Substitutions in an antibody Fv against a GYD domain-containing protein

The target was a GYD domain-containing protein from Syntrophorhabdus aromaticivorans.

Target sequence: MPIYIMISTLTDEGRKTLKKHPDRIEEVNREIENMGAKVLAQYAVLGQYDFINILDAPNNEAIAKISIELGSRGTIQIVTLPAIPVDEFIEKWGT

Starting Fv, numbered sequentially along each chain: VH: QVQLQQSGAELARPGASVKLSCKATGYTFSSYEMQWVKQRPGQGMEWIGAILAGWGIIRYTQKFKGKATLTADKSSSTAFMQLRSLASEDSAVYYCARDASLENGKYPEYWGQGTTLTVSS VL: QAVVTQESALTTSPGETVTLTCRSSTGAITEYQVVNWVQEKPDHLFTGLIGGMTYRMPGVPARFSGSLIGDKAALTITGAQTEDEAIYFCALPHNLQEVFGGGTKLTVL

In silico complex, binder last:
């Protein structure tokens, strides 16, 4: 089962929105879930990015749909990485 | 053939702790979430939380934070739930389940047989 | 906080078609949501019937089907049988948690 690391950066409009309505994070979680993914973990991070979400999602097309839908609002920019746990990676490729 | 084998019935006194187990076979244990569910007559089904062992991710419903602790042993493919400070309302049947998540274009979900916990004075 | 609502009880007869529904308080259920249906038979026997809205588990009879009807998830039993007398729960994700409906007790007379 592929896990996805969704990395997002707030735009200026996104910062204004979140400052006024911090519950917007929960609304976004519900929107992601309504598009067929499950949010497994969520972190506010410090540095060049603002949030990391760990998603269980069916495929790349579902992730692309989520990224376009959320990003089209002008509040965040998204980079998403498919991810494999290191133990699972070693097991499949170890000799 | 996925199987979830839960530990046997437990009888405990108020104030004690108990640790329930769920042994998984037939799939890669660390790659899928194991969830825990409480059922009491007349109270319906309550989701306690889930553990994704390969990522070290644990989620809880707020009600069960501080009451339940989810752990896993990847080497034995076994999930555990510890319940502390037992009281009569903790008497219930507890289930583990591998939650439905995409596997080869399908969403299979598998349930354990349940463990009955009785807390009596 | 989300509430998932199901009919508390339904009665049907052998051979009849019955539809159980599952509604979310937070809005319309979509075709993409991971909605699961679980059957509880006597002696706390739980069986996953439908995963991810429409996926019927191996070994589950073909008379069971999951679908979206309007804004609700639905479990349909086409040609109910007496062994289908059970409690049926739906569950769906909400804000990093799973939420169960209250369950529908199906009686087959």
């Amino acid at each position: 089962m592929p896990i996805y690391i969704m990395i997002s950066t707030l735009t200026d409009e996104g910062r204004k929105t979140l400052k006024k309505h911090p519950d917007r994070i929960e609304e976004v979680n519900r929107e992601i879930e309504n598009m067929g993914a499950k949010v497994l973990a969520q972190y506010a991070v410090l540095g060049q990015y603002d949030f990391i979400n760990i998603l269980d999602a069916p495929n790349n097309e579902a992730i692309a749909k989520i990224s376009i839908e959320l990003g089209s609002r002008g509040t965040i920019q998204i980079v998403t990485l498919p991810a494999i746990p290191v133990d699972e990676f070693i097991e499949k490729w170890g000799t | 053939q996925v199987q979830l084998q839960q530990s046997g019935a437990e009888l405990a006194r108020p104030g004690a702790s108990v640790k329930l187990s769920c042994k998984a076979t037939g799939y890669t244990f660390s790659s899928y979430e194991m969830q825990w569910v409480k059922q009491r007559p007349g109270q319906g089904m309550e989701w306690i939380g889930a553990i994704l062992a390969g990522w070290g991710i644990i989620r809880y419903t707020q009600k069960f934070k501080g009451k339940a602790t989810l752990t896993a042993d990847k080497s034995s493919s076994t999930a555990f739930m510890q319940l502390r400070s037992l009281a009569s309302e903790d008497s219930a049947v507890y289930y583990c389940a591998r939650d439905a998540s995409l596997e080869n274009g399908k969403y299979p979900e598998y349930w354990g047989q349940g463990t009955t916990l009785t807390v009596s004075s | 906080q989300a509430v998932v609502t199901q009919e508390s009880a339904l009665t049907t007869s052998p051979g009849e078609t019955v539809t159980l529904t599952c509604r979310s308080s937070t809005g319309a259920i979509t075709e993409y949501q991971v909605v699961n249906w679980v059957q509880e038979k006597p002696d706390h026997l739980f069986t996953g019937l439908i995963g991810g809205m429409t996926y019927r588990m191996p070994g589950v009879p073909a008379r069971f089907s999951g679908s979206l009807i309007g804004d609700k998830a639905a479990l349909t039993i086409t040609g109910a049988q007496t062994e289908d007398e059970a409690i049926y729960f739906c569950a769906l994700p909400h804000n990093l948690q799973e939420v169960f409906g209250g369950g529908t007790k199906l009686t087959v007379l």

All structures and changes in binding described here were predicted by computation, not measured.

Design 1 made the substitution heavy R59Y in CDR-H2, where the arginine lay against target L40 and near the like charge of target K38. The result was a large predicted loss against the starting Fv, which remained the current lead. The variant could not be placed reliably on the target, so no contacts explained the loss.

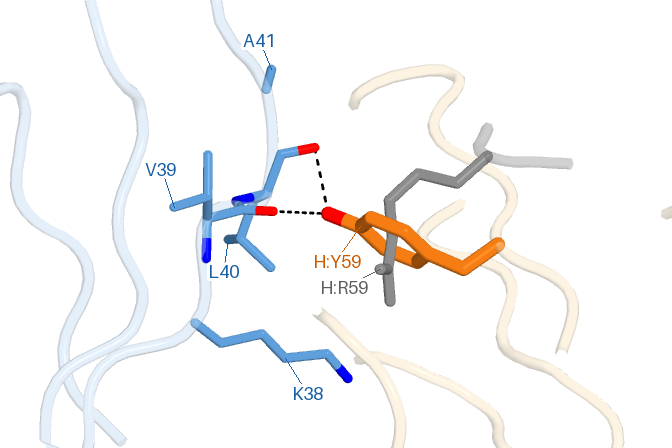
Heavy R59Y, with the old side chain in gray, the new one in orange and target K38, V39, L40 and A41 in blue. The close-ups each come from a single predicted structure, whose polar contacts are dashed; the text counts only contacts that most of the models share.

Design 2 carried light L96F in CDR-L3. The leucine touched target N29 and V39, and its backbone hydrogen-bonded to target E33. This design underperformed in silico. Its binding arrangement was uncertain, leaving a poor fit of the larger ring as only a possible cause.

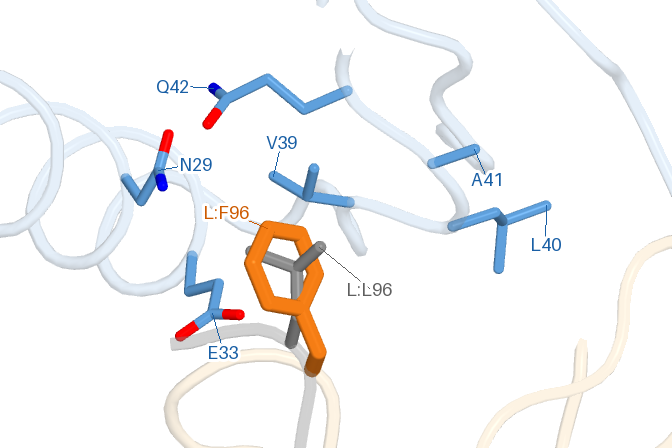
Light L96F beside target N29, E33 and V39 to Q42.

Design 3 introduced light Q33L in CDR-L1, replacing a glutamine that touched and hydrogen-bonded to target N34. It was predicted to bind more tightly and became the current lead. The leucine rested against target E33, while light T30 gained packing with target N34 and light V34 with target K38. Contact with the glutamate's aliphatic stem, together with these shifts, may have outweighed the loss of both the hydrogen bond and a salt bridge from heavy E33 to target K38.

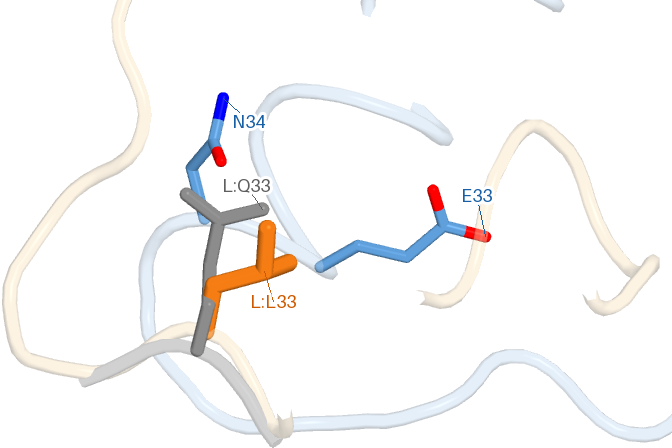
Light Q33L with target E33 and N34.

In design 4, light Y32F removed the hydroxyl from a CDR-L1 ring that lay against target M35. Predicted binding was essentially unchanged, and the substitution was not kept. Phenylalanine maintained the methionine contact, suggesting that the hydroxyl contributed little.

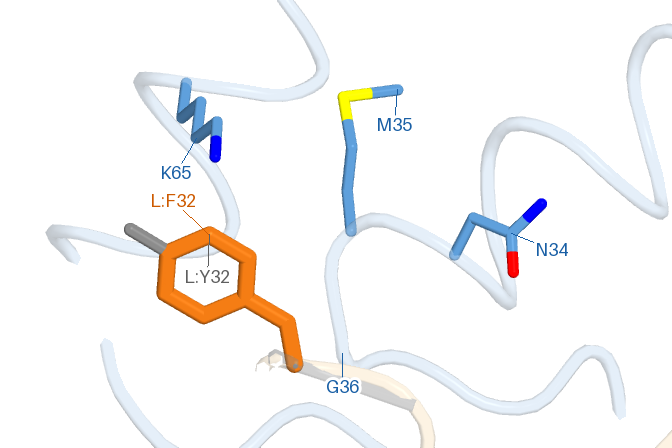
Light Y32F near target N34, M35, G36 and K65.

Design 5 tested light T30Y, also in CDR-L1, where the threonine touched target N34 and hydrogen-bonded to its backbone. The predicted effect was neutral, so threonine stayed. Tyrosine kept the packing without the hydrogen bond, while heavy E33 regained its salt bridge to target K38. Such changes may have offset one another.

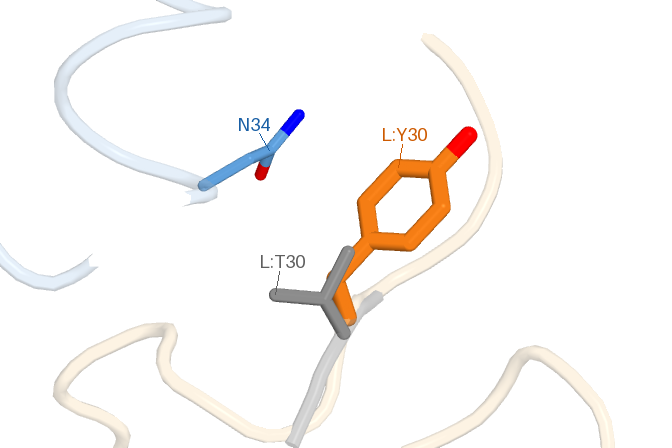
Light T30Y beside target N34.

Design 6 combined the reversion light L33Q with light P93A in CDR-L3. Both outgoing residues contacted target E33. The pair was predicted to destabilize the complex. Glutamine returned to target N34, and alanine only grazed target E33. Reduced packing around that glutamate was a plausible cause, consistent with design 3, although the alanine's share could not be isolated.

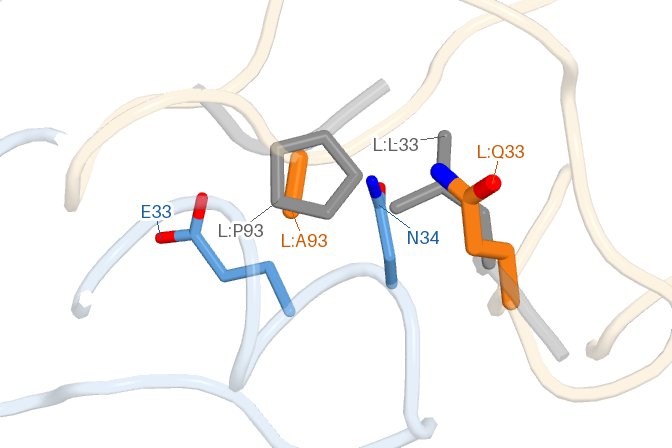
Light L33Q and light P93A with target E33 and N34.

Design 7 made light H94D in CDR-L3, at a histidine that leaned on target R30. It gave a predicted gain and took over as the current lead. The aspartate formed a salt bridge with that arginine, and light L33 extended its contact to target N34. Pairing opposite charges probably supplied an attraction that the largely neutral histidine lacked.

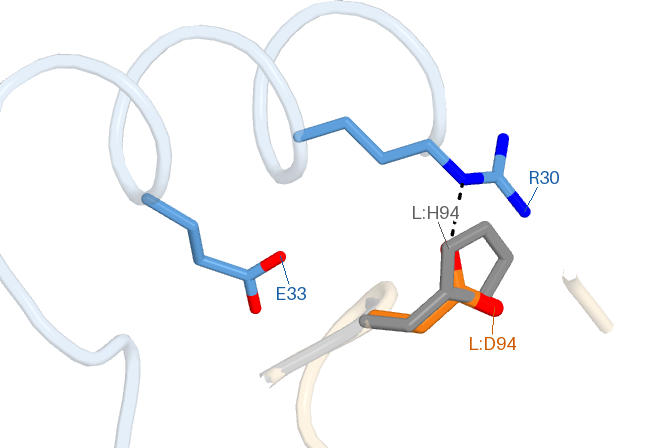
Light H94D with target R30 and E33.

Design 8 placed light L96F in this new background, where the leucine touched target N29, V39 and A41 and made its backbone hydrogen bond to target E33. The variant was predicted to bind more weakly. Phenylalanine preserved the hydrogen bond and spread along the target strand from V39 to Q42, but left target N29. Leucine apparently fitted better between helix and strand, even though the ring reached further.

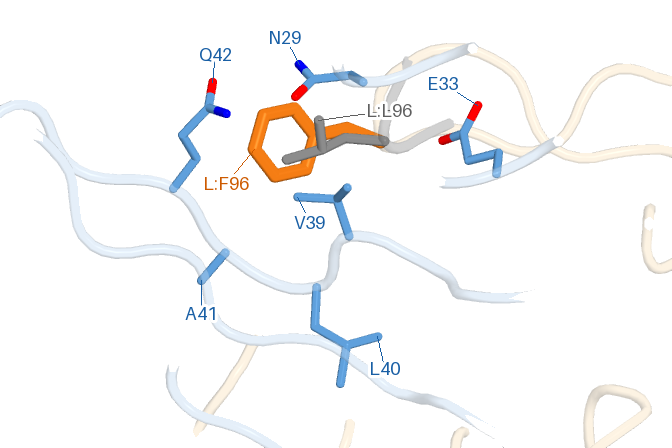
Light L96F among target N29, E33, V39, L40, A41 and Q42.

In design 9, light Y32V exchanged the ring against target M35 for a small branched side chain. It performed about as well as the current lead in silico and was not adopted. Valine contacted target M35 and G36, which suggested that a nonpolar surface sufficed here without an aromatic ring.

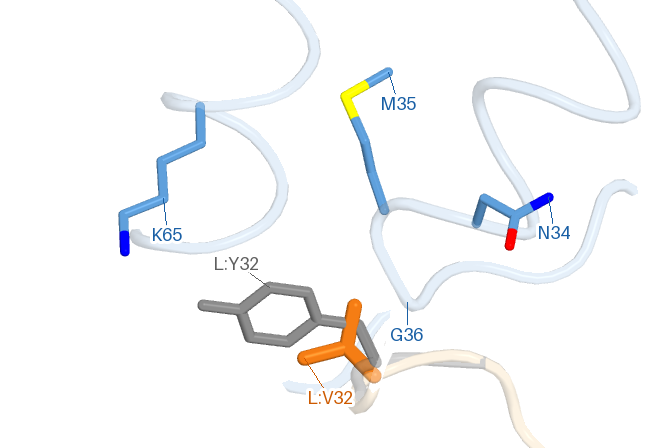
Light Y32V near target N34, M35, G36 and K65.

Design 10 paired light Y32L, at the contact with target M35, with light D94E, at the salt bridge to target R30. The predicted effect was negative. Both interactions survived, so the contacts offered no clear explanation. The tolerance of light position 32 for phenylalanine and valine cast suspicion on the longer, more flexible glutamate, but neither substitution was tested alone.

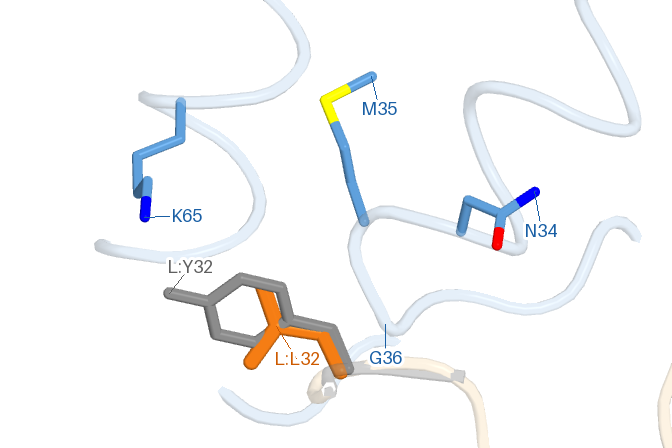
Light Y32L near target N34, M35, G36 and K65.

Design 11 carried heavy Y107D in CDR-H3, where the tyrosine only brushed target P58. There was no appreciable predicted change, and the current lead stood. The aspartate made no lasting contact with the target, as might be expected of a position at the edge of the interface.

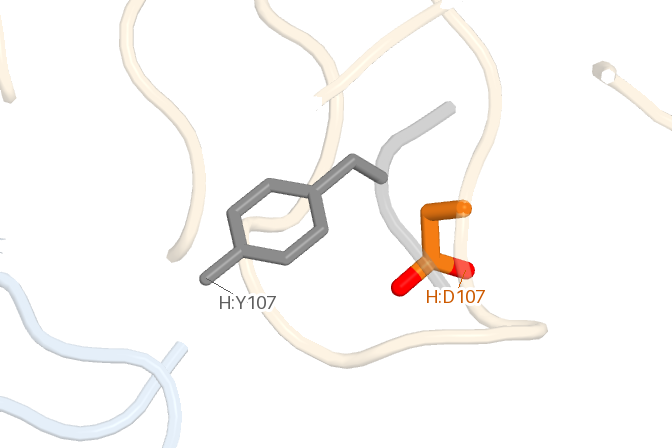
Heavy Y107D, with the old binder laid onto the new pose and no target residue close enough to be drawn.

Design 12 introduced heavy R59W, replacing the arginine that lay against target L40 and close to target K38. It was predicted to bind much more weakly. Tryptophan hydrogen-bonded to the backbone of target L40, but neither it nor heavy I57 retained packing against that leucine. Taken with design 1, this suggested that the site suited a slender, flexible side chain better than a broad ring, despite the nearby like charge.

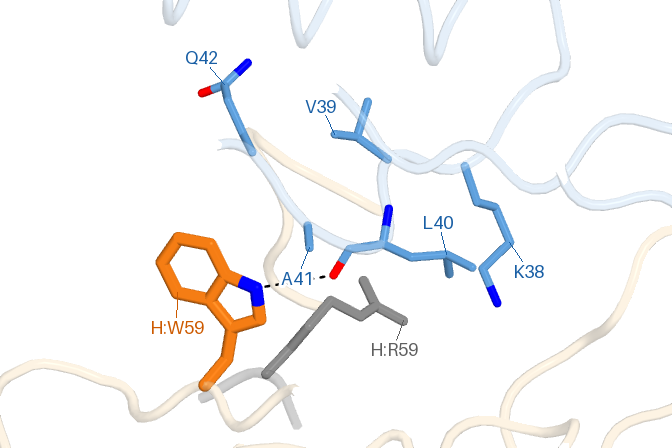
Heavy R59W beside target K38 to Q42.

Design 13 joined heavy S101G in CDR-H3 with light V34P in CDR-L1. The serine had marginal contact with target D56, as did the valine with target G36. The pair outperformed the current lead in silico and was carried forward. Glycine only skimmed target M1 and D56, whereas the proline settled against target K38, as did heavy L102 and light P93. Closer packing around the lysine's long side chain may have explained the gain, though neither substitution could be credited separately.

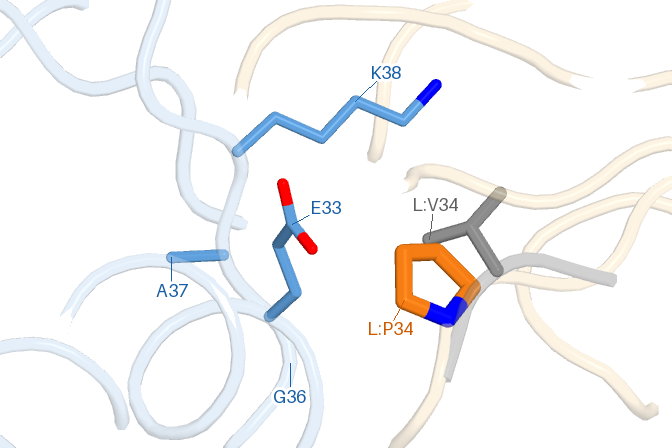
Light V34P with target E33, G36, A37 and K38.

Design 14 combined heavy L52T in CDR-H2 with light P93Y. The leucine touched target M1, and the proline touched target E33 and K38. A large predicted loss followed, and no dependable model of the complex emerged. A smaller hydrophobic surface against the methionine, or a bulky ring in place of a loop-shaping proline, could each have contributed.

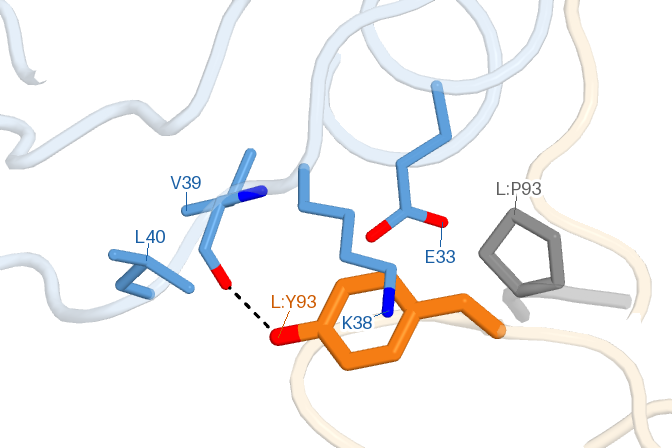
Light P93Y with target E33, K38, V39 and L40.

Design 15 made the reversion light D94H. The aspartate formed a salt bridge with target R30 but now also sat near the like charge of target E33. The substitution was predicted to destabilize the complex. Histidine touched the arginine without pairing with its charge, and light P93 lost contact with target K38. The salt bridge seemed to be worth more than any repulsion from the glutamate cost.

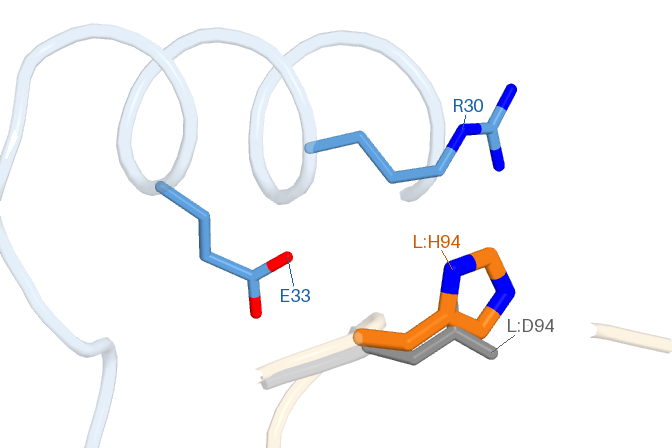
Light D94H with target R30 and E33.

Design 16 tested light Y32D at the tyrosine resting on target M35. Its predicted effect was strongly negative, and the binder could not be positioned with confidence. Since phenylalanine and valine had been tolerated, the likely difficulty was a charged group beside the nonpolar methionine rather than removal of the ring.

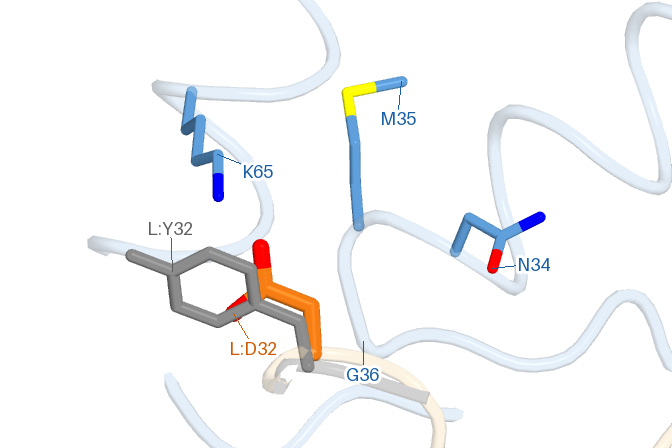
Light Y32D laid onto the earlier design's pose, near target N34, M35, G36 and K65.

The best design overall was design 13, which carried light Q33L, V34P and H94D together with heavy S101G. It had a confidently modelled interface and was predicted to bind much more tightly than the starting Fv.

Its sequence: VH: QVQLQQSGAELARPGASVKLSCKATGYTFSSYEMQWVKQRPGQGMEWIGAILAGWGIIRYTQKFKGKATLTADKSSSTAFMQLRSLASEDSAVYYCARDAGLENGKYPEYWGQGTTLTVSS VL: QAVVTQESALTTSPGETVTLTCRSSTGAITEYLPVNWVQEKPDHLFTGLIGGMTYRMPGVPARFSGSLIGDKAALTITGAQTEDEAIYFCALPDNLQEVFGGGTKLTVL

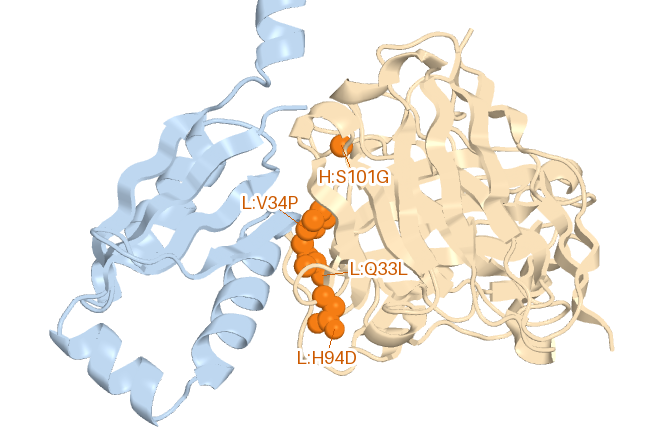
The whole final complex, with the target in pale blue, the binder in pale orange and the side chains that differ from the start as orange spheres.

Along the target helix bearing R30 to M35, the predictions favored aspartate at light 94 to pair with target R30, leucine at light 33 against target E33 and N34, and an uncharged aromatic or aliphatic side chain at light 32 against target M35. On the adjoining strand they favored leucine at light 96 and arginine at heavy 59. They also favored proline at light 34 in combination with glycine at heavy 101, with light P34, light P93 and heavy L102 gathered around target K38.

Other modelled contacts were never varied. Heavy W55 and I57 covered a hydrophobic patch that included target I3, I5, L40 and I54, light N95 hydrogen-bonded to target E26 and N29, and heavy K74 paired with target D87.

The predictions disfavored aromatic rings at heavy 59 and light 96, aspartate at light 32, and a return to histidine at light 94. Both designs that replaced light P93 also lost ground, as did the one with glutamate at light 94, although each carried a second substitution. In general, they favored compact nonpolar contacts and a well-placed charge pair over added bulk.